The target is a putative xylanase/chitin deacetylase from Bacteroidota.

Target sequence: MRNYLIKSPWWLRAIYPNLTWEIPAMDKVVYLTFDDGPTPEITNWVIEQLAKHQALGTFFLIGKNVADNPSVYQQLKDAGHSIGNHTSNHLNGWKHTTKDYLENVKACQDLLADTKLFRPPYGRIKKSQAKALKQDYNIIMWDILSGDFDTSIDGERCYQNVVKHIQPGSIIVFHDSVKAWPRLQIALPKTLEYLKEKGFRMEAL

Starting nanobody, numbered sequentially along the chain: QVQLVESGGGLVQPGRSLRLSCAASGYTITSLIAAWYRQAPGKQRELVASIMLSGSTTYADSVKGRFTISRDNGKNTVYLQMNSLKPEDTAVYYCNVFNSDYWGQGTQVTVSS

Predicted complex (target, then binder):
């Protein structure tokens, strides 16, 4: 049995009402998001794919990866994509004190432009951490998780996971990481084609 | 300490325009996902318009084509331009960031003959 959910259920959202799971929207718009970058070559390829479809995305960056790959980070900004904070070291919030967690978030933020989007790695955050961060951040969760990190499924399954659940305002998660690449390289182009055919705008947060 | 101050409301005739402003102190509202809400007497607060950090916007169906949300990063201010006002637009208007617990006093808009 998989240990993650594709579509975020109403009861999970009810437990965390102060987090952003989707953007209420009346027209066809979705928000593609990419976690764990910047990753050389992979993140560059995502930028190219988005440009081909006149799409913008939101990238939740690991601070260590920003420090290691400043040119790829600059390319993300130059392409007009939105940037979010994903902690400096990809911390699991359940395994760290609130103080240590916030210090790690700050270390990441010091490397980023003045943007206040945050996504907790693994979607794991304590209520105390969320309370402290929501004063300065929009804490962005998701509506749909593609599953591109799951080595037990293929890229076609990741594509189907996304398109079967899309609705106006969906926040959709992919990963521009080495682990996700085998699935991402298939799922992302197919998802972009589907969204364009269905008349969705693909906008950044 | 964070403060949000809405302004620009008033009494206007149907078909006229108003521009609402939302000024923030204590934090940079233009670095966050911001929105305008409204609440008519006896009704629940509803989302009217939102603006992403990217500049992407969304609107309630009842105001689409008539209202425009925007921001000025240099002034740390978010705006709601309201054109072709209708009596149904009568409400107290509030600005906020998504999922914030803090609310200002709002600004009253009354559209009446």
């Amino acid at each position: 049995m998989r240990n993650y959910l594709i579509k975020s259920p109403w009861w999970l959202r009810a437990i965390y009402p102060n987090l952003t799971w989707e953007i209420p929207a009346m027209d066809k718009v979705v928000y593609l998001t990419f976690d764990d970058g910047p990753t050389p070559e992979i993140t560059n390829w995502v930028i190219e794919q988005l440009a081909k479809h006149q799409a913008l995305g939101t990238f939740f960056l690991i601070g260590k990866n920003v420090a290691d790959n400043p040119s790829v980070y600059q390319q993300l900004k130059d392409a007009g994509h939105s940037i979010g904070n994903h902690t400096s070291n990809h911390l699991n919030g359940w395994k760290h004190t609130t103080k240590d967690y916030l210090e790690n978030v700050k270390a990441c933020q010091d490397l980023l432009a003045d943007t206040k989007l945050f996504r907790p790695p693994y979607g794991r955050i304590k209520k105390s951490q969320a309370k402290a961060l929501k004063q300065d951040y929009n804490i962005i969760m998701w509506d749909i998780l593609s599953g591109d990190f799951d080595t037990s499924i293929d890229g076609e399954r990741c594509y189907q996971n996304v398109v079967k659940h899309i609705q106006p305002g969906s926040i959709i998660v992919f990963h521009d990481s080495v682990k996700a690449w085998p699935r991402l390289q298939i799922a992302l182009p197919k998802t972009l084609e589907y969204l364009k055919e269905k008349g969705f705008r693909m906008e950044a947060l | 300490q964070v403060q949000l101050v809405e302004s620009g409301g008033g009494l206007v005739q149907p078909g006229r325009s108003l521009r609402l402003s939302c000024a923030a102190s204590g934090y940079t509202i233009t670095s966050l996902i911001a929105a305008w809400y409204r609440q008519a007497p006896g009704k629940q607060r509803e989302l009217v318009a939102s603006i992403m950090l990217s500049g992407s916007t969304t609107y309630a169906d009842s105001v689409k084509g008539r209202f425009t949300i925007s921001r000025d990063n240099g002034k740390n201010t978010v705006y709601l331009q309201m054109n072709s006002l209708k009596p149904e637009d009568t409400a107290v208007y509030y600005c906020n960031v998504f999922n914030s617990d803090y609310w200002g006093q709002g600004t009253q808009v009354t559209v009446s003959s």

Every structure and effect described here rests on a computed prediction of the interface, not on a measurement.

What does I33R do to the starting design? The binder's Ile33, in CDR1, lies against target Leu117 and Asn138, and its backbone hydrogen-bonds to Asn138.

Result: The variant is predicted to bind worse, so the starting design remains the incumbent, the best so far. The binder shifts, Arg33 meets target Pro24 instead, and the bond to Asn138 passes to binder Leu32. A long, charged side chain probably fits poorly beside the target's nonpolar Leu117.

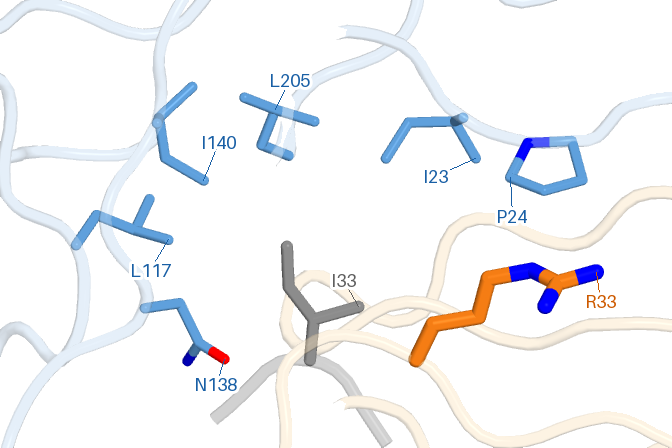
I33R near target Pro24, Leu117 and Asn138, with the old side chain in gray, the new one in orange and target residues in blue. Each close-up shows one of several predicted models, with close polar atoms joined by dashes; the text follows the consensus of the predictions, so the two can differ.

How does M52F fare in CDR2? The binder's Met52 nestles among the target's Ile23, Tyr31 and Leu205.

Result: This design is predicted to bind worse and is set aside. In a shifted pose, Phe52 keeps target Tyr31 but trades the other partners for Val29 and Glu203. Both side chains are hydrophobic, so the likely issue is shape: methionine can bend to fit where a rigid ring cannot.

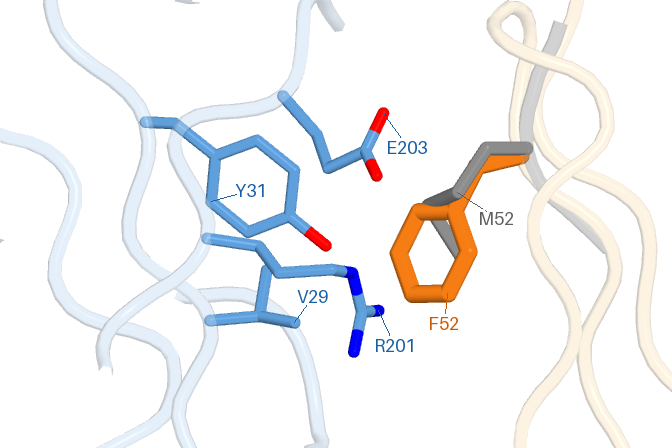
M52F with target Val29, Tyr31 and Glu203, the old binder laid onto the new pose.

What follows from L32M in CDR1? The binder's Leu32 rests on target loop residues Lys116, Tyr137 and Asn138.

Result: The nanobody is predicted to bind better, and L32M enters the incumbent. Met32 has the same partners, while the backbone of binder Thr57 gains a hydrogen bond to target Arg201. Replacing leucine may let the binder settle a little differently, though the local contacts do not explain the gain.

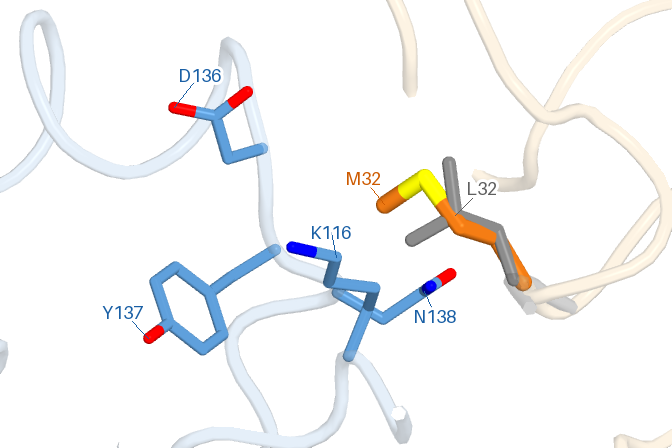
L32M beside target Lys116, Tyr137 and Asn138.

What happens with I33A? The binder's Ile33 still touches target Leu117 and Asn138, with a backbone hydrogen bond to the latter.

Result: With alanine, the design is predicted to bind far worse, and Ile33 stays. Ala33 only grazes target Asn138, and the hydrogen bond is gone. Isoleucine's bulk probably both fills space and holds the backbone in position to bond.

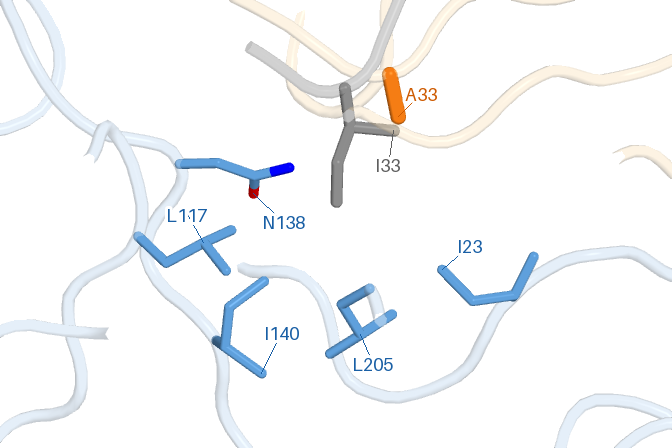
I33A with target Ile23, Leu117 and Asn138.

How does the interface respond to S54F? The binder's Ser54, in CDR2, sits against target Ala204 and hydrogen-bonds to its backbone, while its own backbone pairs with that of target Leu205.

Result: The mutant is predicted to bind far worse, leaving the incumbent in place. It cannot be placed reliably on the target, so its contacts are unknown. A large ring plausibly has no room where the two backbones come so close.

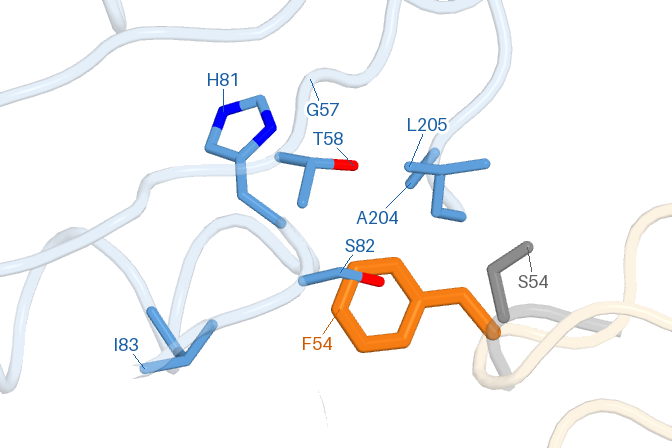
S54F laid onto the earlier design's pose, near target Ser82, Ala204 and Leu205.

What is the effect of Y59F, which removes a hydroxyl in CDR2? The binder's Tyr59 only brushes target Met26 and Asp27.

Result: Predicted binding is about the same, and the mutation is not kept. Phe59 hydrogen-bonds to target Asp27 through its backbone, which tyrosine could also do. The hydroxyl seems to contribute little.

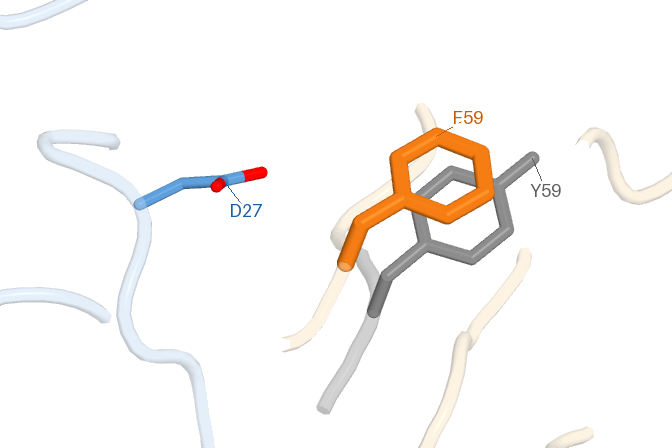
Y59F next to target Asp27.

What about S54T? This step keeps a hydroxyl and adds a methyl group where the binder's Ser54 bonds to the backbone of target Ala204 and Leu205.

Result: The threonine variant is predicted to bind far worse and is dropped. No dependable pose emerges. A branch so near the backbone may crowd this close approach, and a hydroxyl alone is evidently not enough.

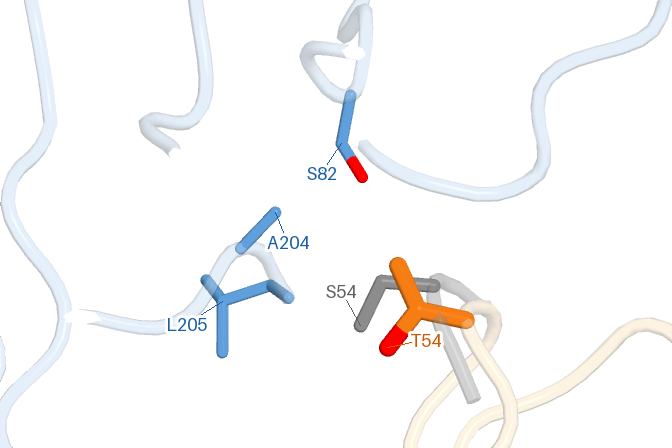
S54T with target Ser82, Ala204 and Leu205.

Where does I33P lead? Proline replaces the binder isoleucine that contacts target Leu117 and bonds through its backbone to Asn138.

Result: It gives a design predicted to bind far worse, so the incumbent stands. Pro33 still lies against target Asn138, but without the hydrogen bond or the Leu117 contact. Proline has no backbone NH and less reach than isoleucine, which could account for these losses.

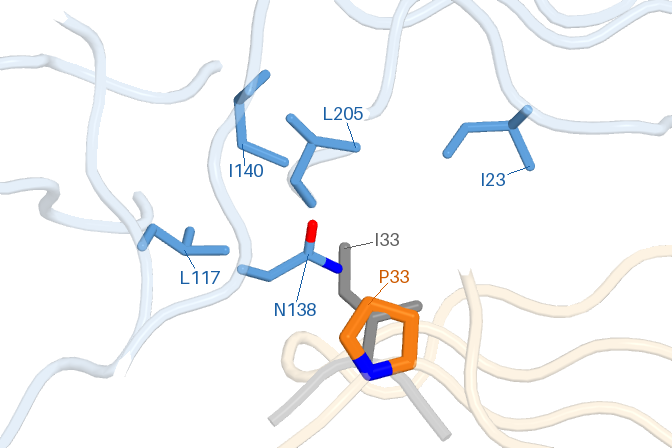
I33P among target Leu117, Asn138 and Ile140.

What comes of S50K in CDR2? The binder's Ser50 makes only glancing contact with target Ile23.

Result: The variant is predicted to bind far worse, and Ser50 is retained. Its position on the target is too uncertain to read contacts from. Serine may suit the site simply by being small, whereas lysine would force length and charge toward a largely nonpolar patch.

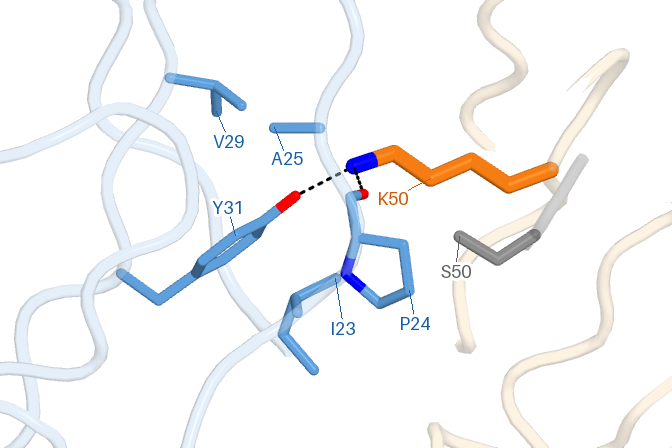
S50K near target Ile23, Pro24, Val29 and Tyr31.

How does M32R compare with the incumbent? The binder's Met32 leans on target Lys116, Tyr137 and Asn138.

Result: The two are predicted to bind about equally well, and methionine stays. Arg32 hydrogen-bonds to the backbone of target Lys134, Gln135 and Tyr137, around the end of a helix. Exposed carbonyls suit arginine, so these bonds may make up for the lost packing.

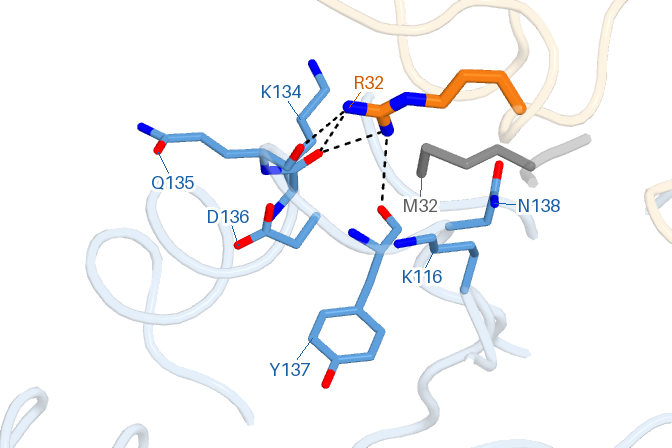
M32R with target Lys116, Lys134, Gln135 and Tyr137.

What does removing a charge with D101N do? In the incumbent, Asp101 of CDR3 hydrogen-bonds to target Asn18.

Result: Predicted binding is essentially unchanged, and the mutation is left behind. Asn101 hardly reaches target Asn18, which suggests that neither the bond nor the negative charge matters much.

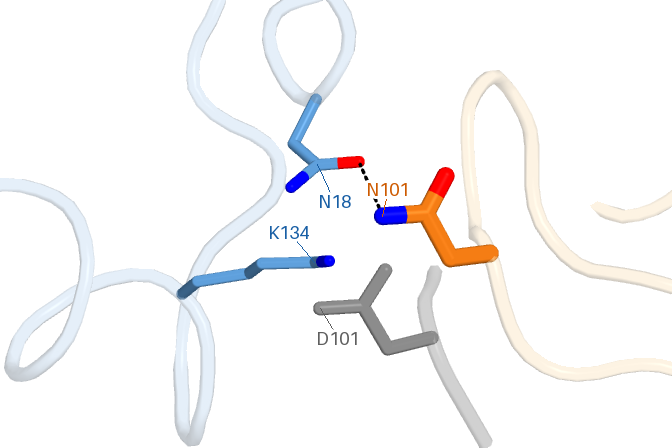
D101N with target Asn18 and Lys134.

And S31T, in CDR1? The incumbent's Ser31 just skims target Asp114 and Lys116.

Result: This variant is predicted to bind much as the incumbent does and does not replace it. Thr31 settles against target Lys116, but the added contact is apparently worth little.

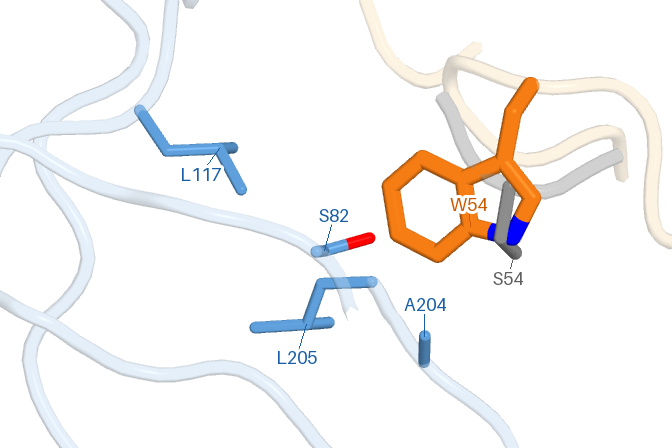
S31T beside target Asp114 and Lys116.

What does S54W bring? Tryptophan takes the place of the binder serine that hydrogen-bonds to the target backbone at Ala204 and Leu205.

Result: The design is predicted to bind far worse and is discarded. As with phenylalanine and threonine, there is no trustworthy pose, again consistent with a site that has little spare room.

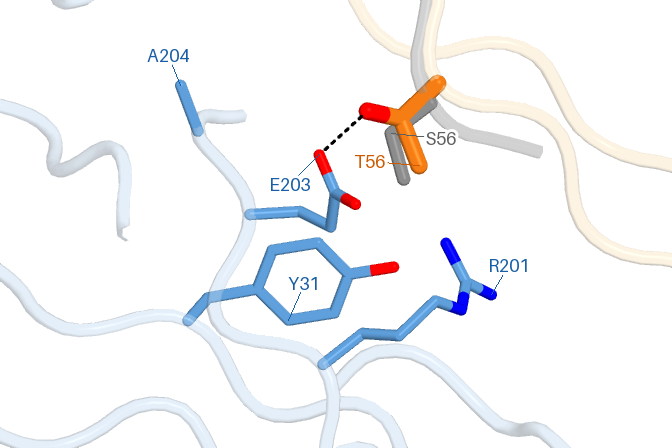
S54W near target Ser82, Leu117, Ala204 and Leu205.

How does S56T turn out? The binder's Ser56, in CDR2, lies against target Glu203 and hydrogen-bonds to it.

Result: The nanobody is predicted to bind worse, so Ser56 remains. Thr56 preserves the interactions with Glu203, but binder Thr58 loses contact with target Ala25. The extra methyl may nudge this stretch of CDR2, at a cost that appears away from the mutation.

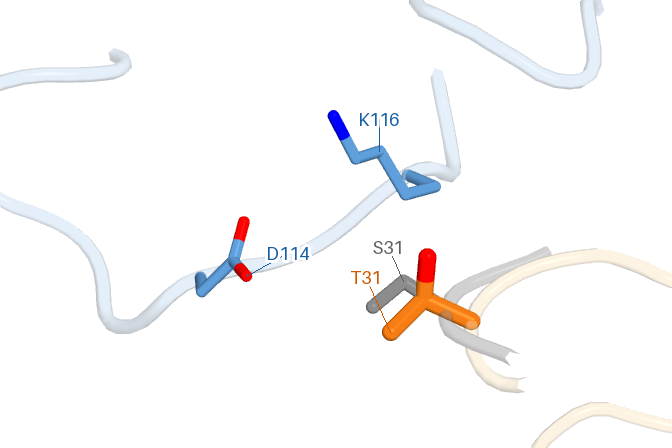
S56T with target Tyr31, Arg201 and Glu203.

What happens with S100H in CDR3? The binder's Ser100 has no consistent contact with the target.

Result: The variant is predicted to bind better and becomes the incumbent, carrying L32M/S100H. His100 rests against target Lys134 and hydrogen-bonds to its backbone, and binder Asn99 gains a bond to the backbone of target Ile139. Histidine's polar ring probably spans a gap that serine cannot.

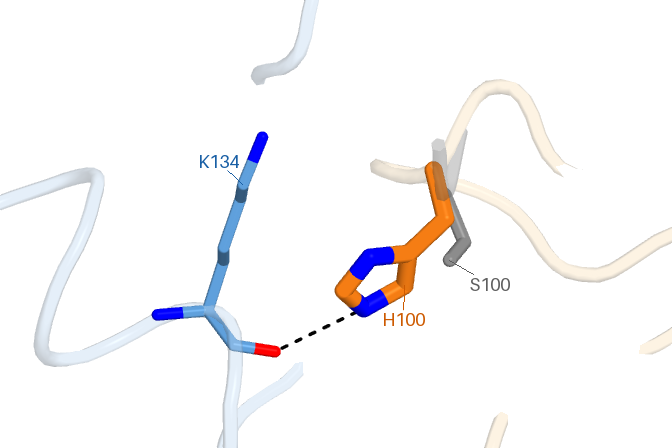
S100H next to target Lys134.

What does the neighbouring mutation N99S do? The binder's Asn99 touches target Asn18, Leu19 and Asn138, and hydrogen-bonds to Thr20 and to the backbone of Asn18 and Ile139.

Result: The design is predicted to bind about as well as the incumbent, which keeps Asn99. Ser99 retains only a faint contact with target Asn18. The contacts do not explain why so much can be lost at so little cost.

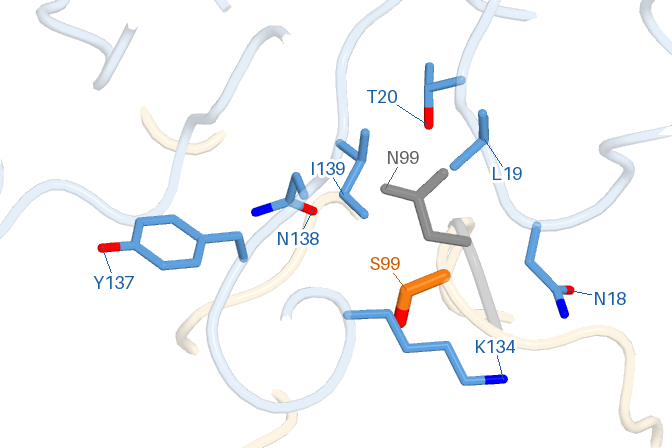
N99S among target Asn18, Leu19, Thr20, Asn138 and Ile139.

How does S54N fare? This step puts an amide where the binder's Ser54 touches target Ala204 and bonds to the backbone there and at Leu205.

Result: With asparagine, the binder is predicted to bind worse, and the incumbent holds. Asn54 still bonds to target Ala204 and touches Leu205, but the backbone pairing is lost. So are the bonds from binder Ser56 to target Glu203 and from binder His100 to target Lys134. Being polar and unbranched at its first carbon, asparagine may fit more easily than the other replacements while still pushing the chains apart.

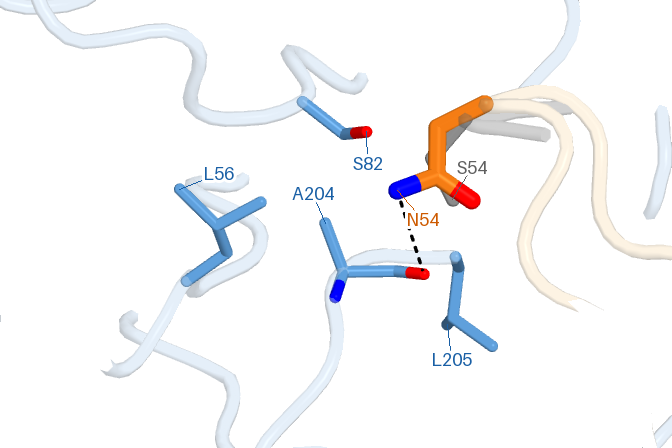
S54N with target Ser82, Ala204 and Leu205.

What is the effect of M32F? In the current incumbent, Met32 of CDR1 lies against target Asn138.

Result: The variant is predicted to bind better and takes over as the incumbent. Phe32 makes only light contact with target Lys134, Gln135, Tyr137 and Asn138. Binder Asn99 loses its bonds to the backbone of target Asn18 and Ile139, and binder His100 loses its bond to target Lys134, so the contacts leave this gain unexplained.

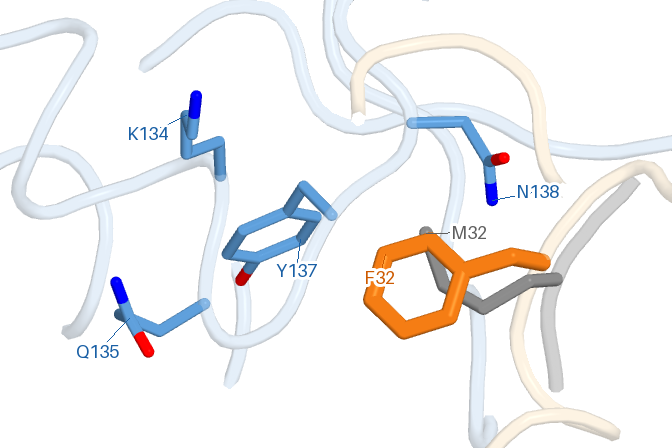
M32F beside target Lys134, Gln135, Tyr137 and Asn138.

The best design overall is L32F/S100H relative to the start. It is predicted to bind far better than the starting nanobody, and its interface is modelled with confidence.

Final sequence: QVQLVESGGGLVQPGRSLRLSCAASGYTITSFIAAWYRQAPGKQRELVASIMLSGSTTYADSVKGRFTISRDNGKNTVYLQMNSLKPEDTAVYYCNVFNHDYWGQGTQVTVSS

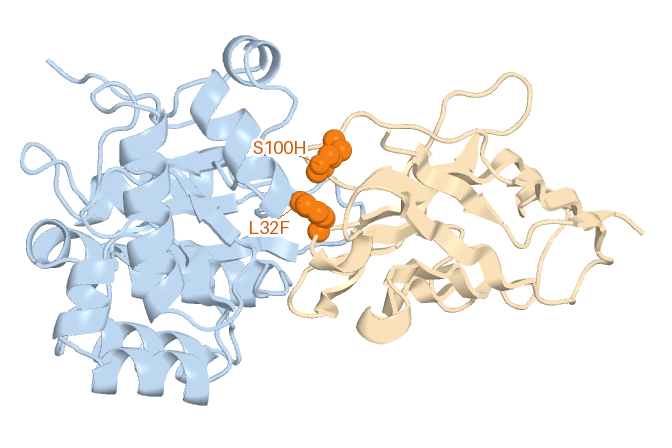
The whole final complex, with the target in pale blue, the binder in pale orange and the L32F/S100H side chains as orange spheres.

Against this target, the predictions favor preserving a closely fitted core in CDR1 and CDR2. They prefer hydrophobic isoleucine at binder position 33, with its backbone bonded to target Asn138, and flexible methionine at 52, against target Ile23, Tyr31 and Leu205. Small serines are favored at binder position 54, along the backbone of target Ala204 and Leu205, at 56, beside target Glu203, and at 50. Binder Leu47 and Phe98 also rest on target Pro24, and binder Lys64 forms a salt bridge with target Asp27, though no step tests their importance.

The predicted gains come from binder positions 32 and 100, near the target stretch from Lys134 to Asn138. Phenylalanine is favored at 32, ahead of methionine or arginine and then leucine, and histidine is favored over serine at 100. Binder positions 31, 59, 99 and 101 tolerate the modest mutations tried. The predictions argue against lysine at 50, a rigid ring at 52, added bulk or branching at 54 and 56, and arginine, alanine or proline in place of Ile33.